# Changing a minibinder against an Hpt domain

The binder covers a mostly helical surface of an Hpt domain-containing protein from Pseudomonadota, where hydrophobic side chains lie among acidic and other polar ones. It has 63 residues and meets this surface with helices 1 and 3.

Target sequence: MAIESVENDTPLVDEAALDELRSIMEEEFVDVLQVFLEESVNLMSEIHTGFEEESENLTRAVHTLKSCSKNVGAMRLGGIAEKMEACLVKEDMAAAKTNLEELQDVFTQSHVLIKQCMQNDMHKVA

Starting binder: PPSERIERWIERIERYAERKGLDDELSRDLLRELRRLAEEEDNDAAAAFIILDAALEFIRRRR

Modelled complex:
Amino acid sequence: MAIESVENDTPLVDEAALDELRSIMEEEFVDVLQVFLEESVNLMSEIHTGFEEESENLTRAVHTLKSCSKNVGAMRLGGIAEKMEACLVKEDMAAAKTNLEELQDVFTQSHVLIKQCMQNDMHKVA
Amino acid sequence: PPSERIERWIERIERYAERKGLDDELSRDLLRELRRLAEEEDNDAAAAFIILDAALEFIRRRR
């Protein structure tokens, strides 16, 4: 597969994953998204700090961000976190850090979309 | 003891398992494990996502 690829084929948000989450959690769906929005901000801060301090917490923060992102359907964010985690497991800090700008940019975009989804569901409940 | 949020999330997962007709023994084992995981975490948000991750994996295995 070509080097000019393929990373932007992953959607920012997977609507099928969101629909599955909504079906499971029902009226708690909004709370799940709210917890994600709040916790992902903390995780991004821990990741930035983790690169500055070479903290053992860095790998765990990246792993957690990957997992919670995929749980709420933020698949592009989760995919970048997955790549970053793979680099960190191999102790390749420099390679992991090259993903940091993209992680931040995609986080910002994903955060907006998830917040909009939450607000739309709050409107329907009202 | 788990927080009110954690208990509400567990309740929804339990109701979903019931709607899907999942084996009662497997469902009880999952819910017991979710409660155990929740008690190990002091951070409510971390516990919530650990529980959700475990539940989603369980559901995908049953599909």

Nothing here is measured: all structures and outcomes are computed predictions. Each mutant is made from, and compared with, the baseline, the best design so far. Changes always refer to the binder.

## p.Ile6Val and p.Ile50Met

Neither isoleucine has a steady target contact. What is the effect on binding?

Prediction: Negligible. The replacements also lack steady contacts, which probably explains it. The baseline stays.

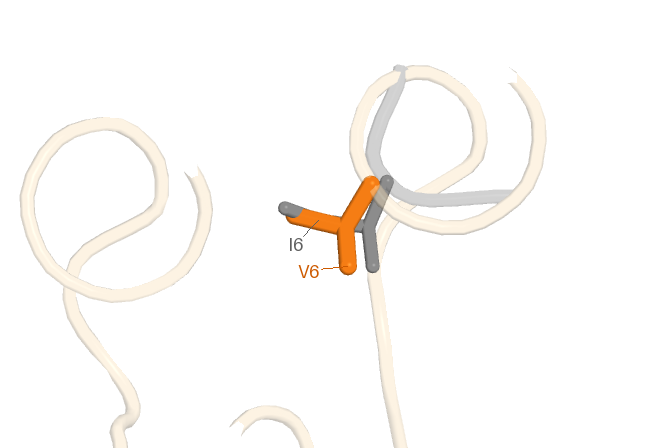
Close-up of p.Ile6Val, with no target residue near enough to draw; close-ups show old side chains gray, new ones orange and target residues blue. The close-ups each come from a single predicted structure, whose polar contacts are dashed; the text goes by what most predictions agree on, which may be fewer bonds.

## p.Arg12Ala and p.Ala46Ile

Arg12 packs against target Met25, Glu27 and Glu28, forming a salt bridge with Glu27. Ala46 has no steady partner. What effect is expected?

Prediction: Enhanced binding, and this becomes the baseline. Ala12 keeps only Met25, Ile46 reaches target Glu39, and binder Phe49 gains target Asn71 and Val72. Better packing may outweigh the lost salt bridge, though neither change is isolated.

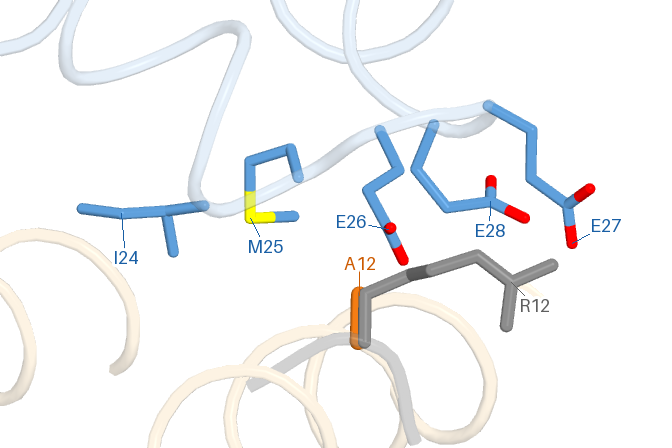
p.Arg12Ala beside target Met25, Glu27 and Glu28.

## p.Ala12Met and p.Ile46Val

Ala12 touches target Met25, and Ile46 target Glu39. Is this pair favourable?

Prediction: Neutral, so the baseline stays. Met12 adds target Glu27 and Glu28, while Val46 switches to target Thr64. Extra contacts need not bring a gain.

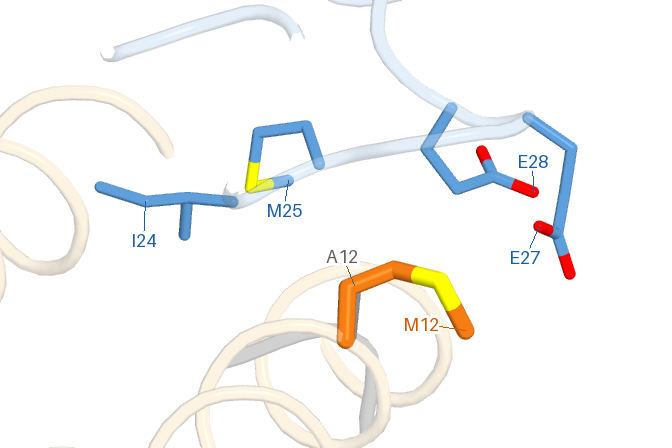
p.Ala12Met beside target Met25, Glu27 and Glu28.

## p.Ala12Leu and p.Leu56Met

Ala12 rests on target Met25, and Leu56 on target Asn71. How does binding respond?

Prediction: A steep decline. Both contacts survive and Leu12 adds target Glu28, but binder Arg15 loses its salt bridge to target Glu27, and binder Phe49 loses Asn71. Branched leucine may fit less easily at 12 than flexible methionine, although Met56 could also be responsible.

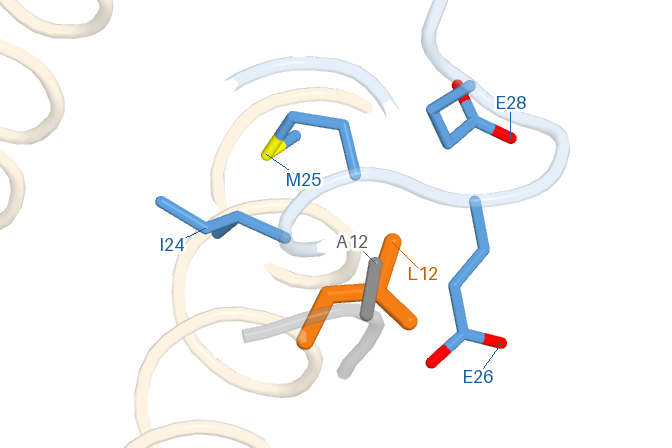
p.Ala12Leu beside target Met25 and Glu28.

## p.Trp9Ala, p.Phe49Lys, p.Leu52Arg and p.Arg60Pro

Trp9 and Phe49 cover the target's hydrophobic patch around Val32 and Val35. Leu52 touches target Leu21, and Arg60 pairs with target Glu20. What should we expect?

Prediction: Greatly diminished binding, with no reliable placement on the target. Removing two rings, putting charges against hydrophobic surface and inserting a helix-breaking proline could each contribute.

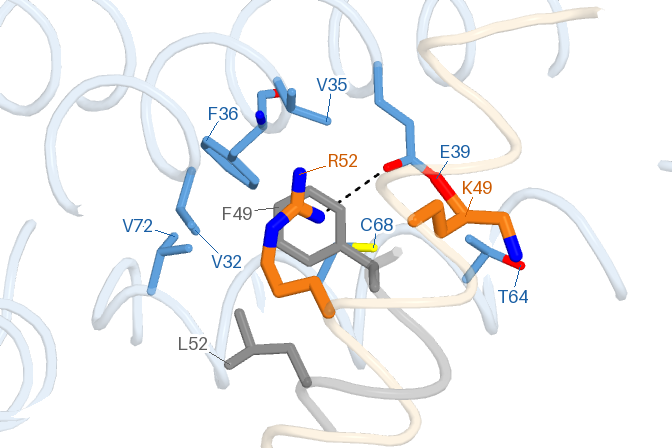
p.Phe49Lys and p.Leu52Arg near target Val32, Val35, Phe36 and Cys68.

## p.Ile50Lys and p.Asp53Glu

Ile50 has no steady partner, and Asp53 now only grazes target Ser67 and Asn71. Do these changes help?

Prediction: Yes, giving a new baseline. Glu53 hydrogen-bonds to Ser67, and binder Phe49 gains a backbone hydrogen bond to Asn71 while losing target Val32 and Val72. Glutamate's reach may help, but Lys50, despite lacking steady contact, could contribute.

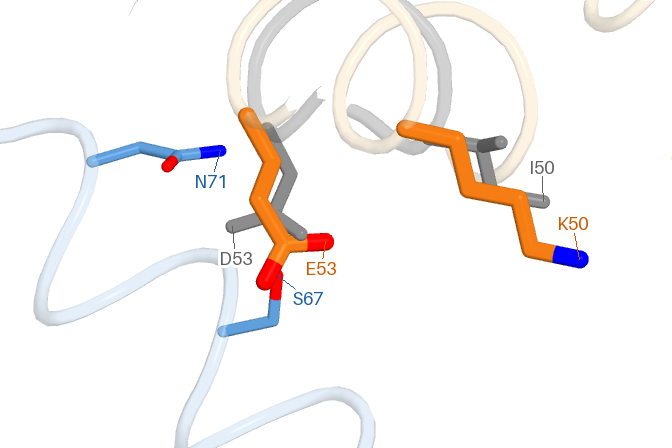
p.Asp53Glu and p.Ile50Lys, with target Ser67 and Asn71.

## p.Leu56Arg and p.Glu57Pro

Leu56 packs against target Asn71, while Glu57 has no steady partner. What follows?

Prediction: Decline. Arg56 hydrogen-bonds to Asn71, but binder Arg60 loses its salt bridge to target Glu20. Proline may distort helix 3, so arginine cannot be judged alone.

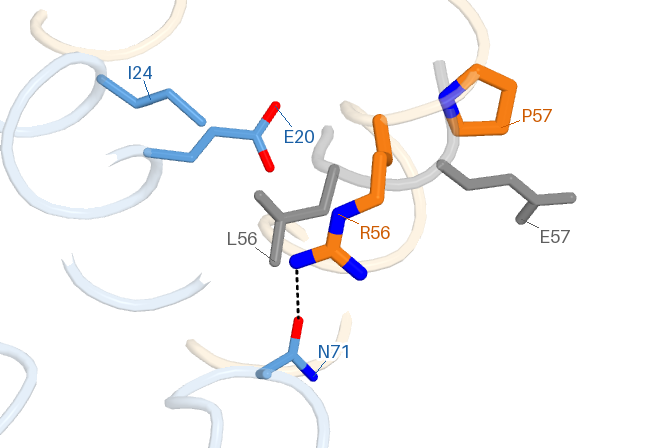
p.Leu56Arg and p.Glu57Pro near target Glu20, Ile24 and Asn71.

## p.Arg5Asn, p.Arg8Phe, p.Leu52Ser and p.Leu56Tyr

Both arginines form salt bridges with target Asp31, and Arg8 also with Glu28. Both leucines touch target Asn71, and Leu52 also Leu21. What is the expected effect?

Prediction: Much weaker binding, with no dependable bound arrangement. Losing charge pairing and hydrophobic packing together is a plausible cause.

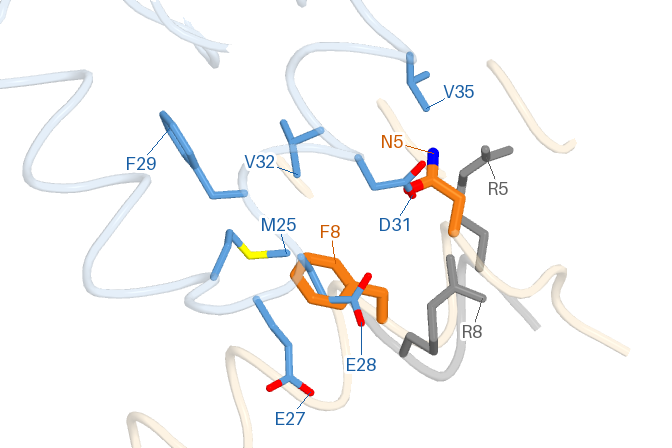
p.Arg8Phe and p.Arg5Asn laid onto the baseline's pose, near target Glu28, Asp31 and Val35.

## p.Ala12Ile and p.Phe49Tyr

Ala12 touches target Met25. Phe49 packs against target Val35, Phe36, Cys68 and Asn71. Is this mutant favourable?

Prediction: No, strongly unfavourable. The binder shifts and its salt bridges rearrange. Ile12 moves to target Glu28 and Asp31, and Tyr49 touches Ser67 and Cys68. Either branching at 12 or a hydroxyl in the hydrophobic patch might displace it.

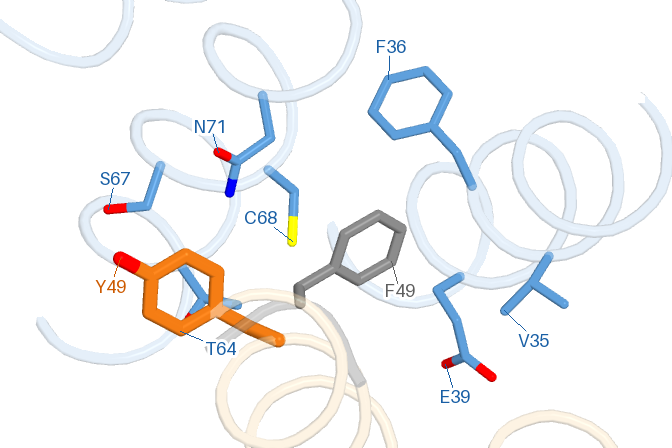
p.Phe49Tyr among target Val35, Phe36, Ser67 and Cys68.

## p.Glu53Tyr and p.Arg60Leu

Glu53 hydrogen-bonds to target Ser67, and Arg60 pairs with target Glu20. Briefly, how does binding fare?

Prediction: It declines. Tyr53 packs against Ser67 and Asn71, and Leu60 against Glu20. Packing seems a poor substitute for polar bonds here.

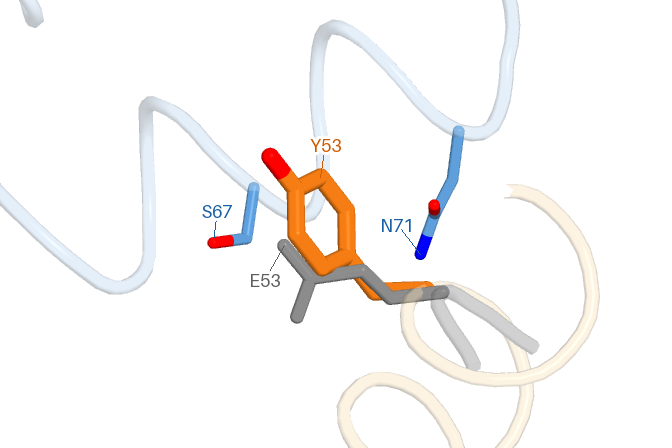
p.Glu53Tyr beside target Ser67 and Asn71.

## p.Glu53Arg and p.Arg60Ser

The same bonds, to target Ser67 and Glu20, are involved. What do these replacements do?

Prediction: They diminish binding. Arg53 only brushes target Ser67 and Asn71, and Ser60 has no steady partner. Losing both bonds probably matters, and nearby target Lys70 may repel arginine.

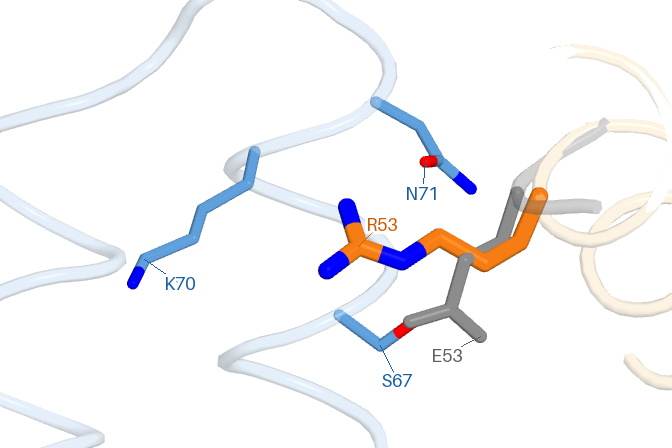
p.Glu53Arg near target Ser67, Lys70 and Asn71.

## p.Leu52His and p.Leu56Val

Both leucines touch target Asn71, and Leu52 also Leu21. Is the exchange beneficial?

Prediction: No, markedly unfavourable. His52 keeps those partners and adds target Ile24, but shorter Val56 scarcely reaches the target. Binder Phe49 and Glu53 also lose contacts, suggesting that helix 3 sits less well.

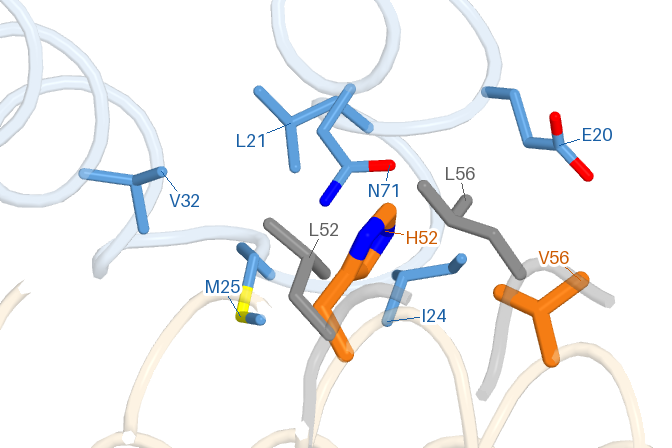
p.Leu52His and p.Leu56Val near target Leu21, Ile24 and Asn71.

## p.Trp9Ala and p.Arg60His

Trp9 spans target Met25, Glu28, Asp31, Val32 and Val35, hydrogen-bonding to Asp31. Arg60 pairs with target Glu20. What is the consequence?

Prediction: A large decline. Ala9 merely grazes Met25, whereas His60 still hydrogen-bonds to Glu20. The missing indole ring is the likelier cause.

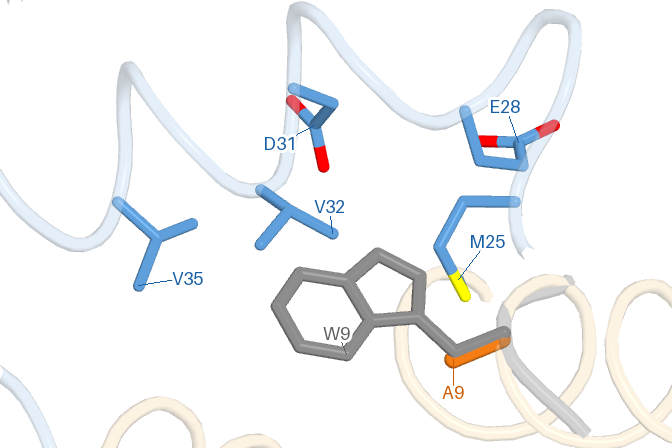
p.Trp9Ala facing target Met25, Asp31, Val32 and Val35.

## p.Ile13Val and p.Arg15Ser

Ile13 lightly touches target Ile24 and Met25. Arg15 forms salt bridges with target Glu26 and Glu27. What is expected?

Prediction: Diminished binding. Val13 behaves much like isoleucine, but Ser15 has no steady contact, so lost charge pairing with this acidic loop probably explains it.

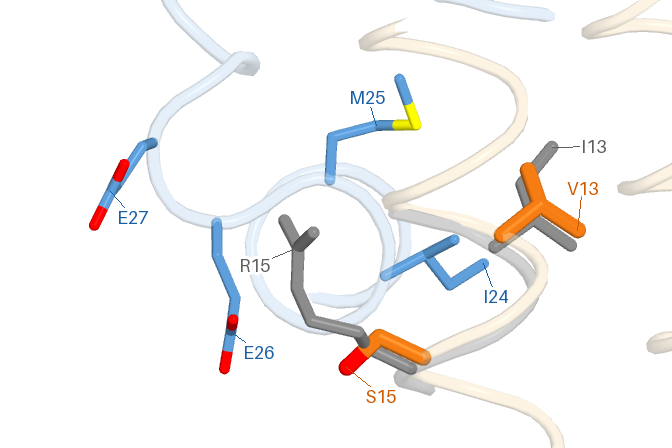
p.Arg15Ser and p.Ile13Val near target Ile24, Met25, Glu26 and Glu27.

## p.Asn43His, p.Ala48Gly, p.Glu53Ser and p.Leu56Arg

Loop residue Asn43 and helical Ala48 have no steady partners. Glu53 bonds to target Ser67, and Leu56 touches target Asn71. Is this combination favourable?

Prediction: Yes, and it becomes the baseline. Ser53 hydrogen-bonds to both Ser67 and Asn71. Arg56 hydrogen-bonds to the target backbone at Ala17 and Asn71, packs against Leu21 and takes over the Glu20 salt bridge from binder Arg60. His43 and Gly48 make little or no contact.

Arg56 does more here than it did beside Pro57. An intact helix and a smaller neighbour at 53 may let it settle, though no change is isolated.

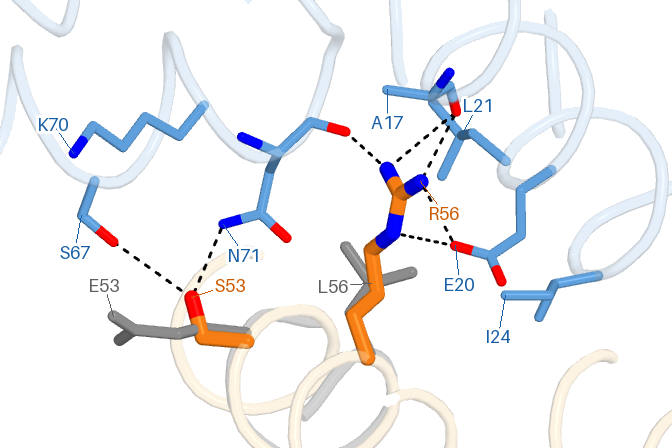
p.Leu56Arg and p.Glu53Ser among target Ala17, Glu20, Leu21, Ser67 and Asn71.

## p.Arg61Ala and p.Arg63Gln

Arg61 has no steady partner, while terminal Arg63 pairs with target Glu20. What is the effect?

Prediction: Negligible, so the baseline stays. Ala61 has no steady contact and Gln63 only skims Glu20. That salt bridge may be redundant with Arg56's.

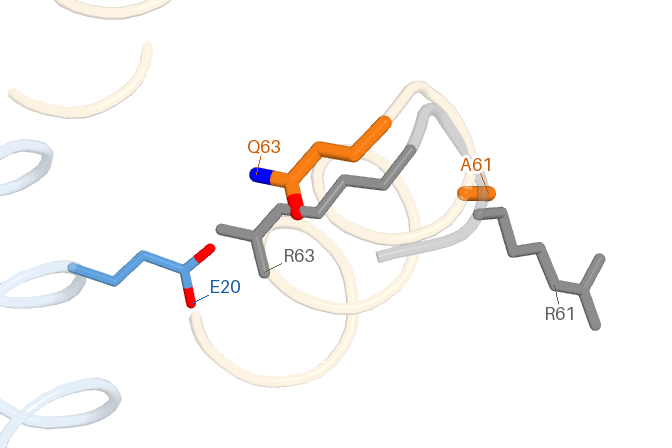
p.Arg63Gln and p.Arg61Ala, with target Glu20.

## p.Arg8Tyr and p.Arg56Thr

Arg8 pairs with target Glu28 and Asp31. Arg56 links target Ala17, Glu20, Leu21 and Asn71. What should happen to binding?

Prediction: It weakens sharply. Tyr8 keeps only packing against Glu28, and Thr56 hardly reaches the target. Binder Arg60 recovers Glu20, apparently too little to replace both arginines' bonds.

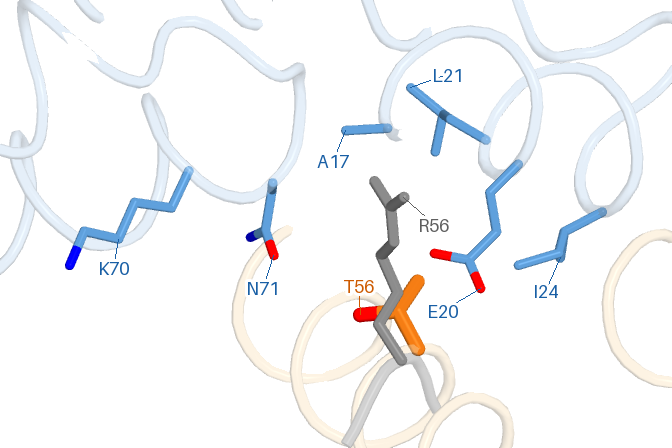
p.Arg56Thr near target Ala17, Glu20, Leu21 and Asn71.

## What this target wants

The best design carries p.Arg12Ala, p.Asn43His, p.Ala46Ile, p.Ala48Gly, p.Ile50Lys, p.Asp53Ser and p.Leu56Arg. It is predicted to bind far better than the starting binder, with a confidently modelled interface.

Final binder: PPSERIERWIEAIERYAERKGLDDELSRDLLRELRRLAEEEDHDAIAGFKILSAAREFIRRRR

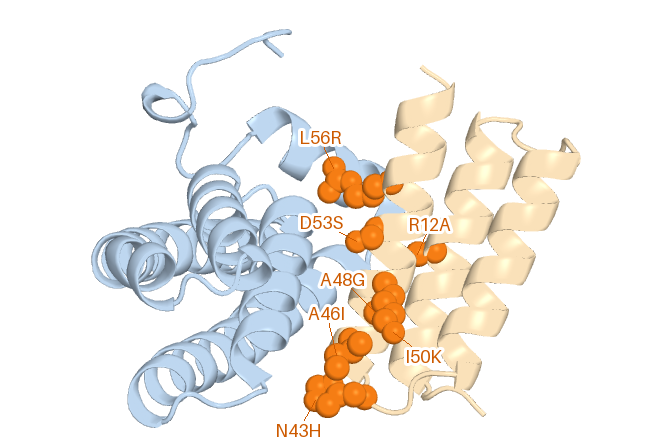
The final complex, with the target pale blue, the binder pale orange and side chains differing from the start as orange spheres.

The predictions favour a hydrophobic centre of binder Trp9, Phe49 and Leu52, covering target Leu21, Met25, Val32, Val35 and Phe36. Around it, they favour positive charge: binder Arg5 and Arg8 for target Asp31 and Glu28, and Arg15 and Arg19 for the Glu26–Glu27 loop.

On helix 3, they favour a hydrogen-bonding side chain at 53 that reaches target Ser67, best seen with serine alongside Arg56, which ties target Glu20 to Asn71. Alanine suffices at binder position 12, where methionine also appears tolerated.

Because changes come in groups, the warnings are inferences. The predictions discourage shrinking binder residues 9 or 56, making 49 or 52 more polar, branching at 12, tyrosine or arginine at 53, proline in helix 3, and removing helix 1's salt bridges at 5, 8 and 15.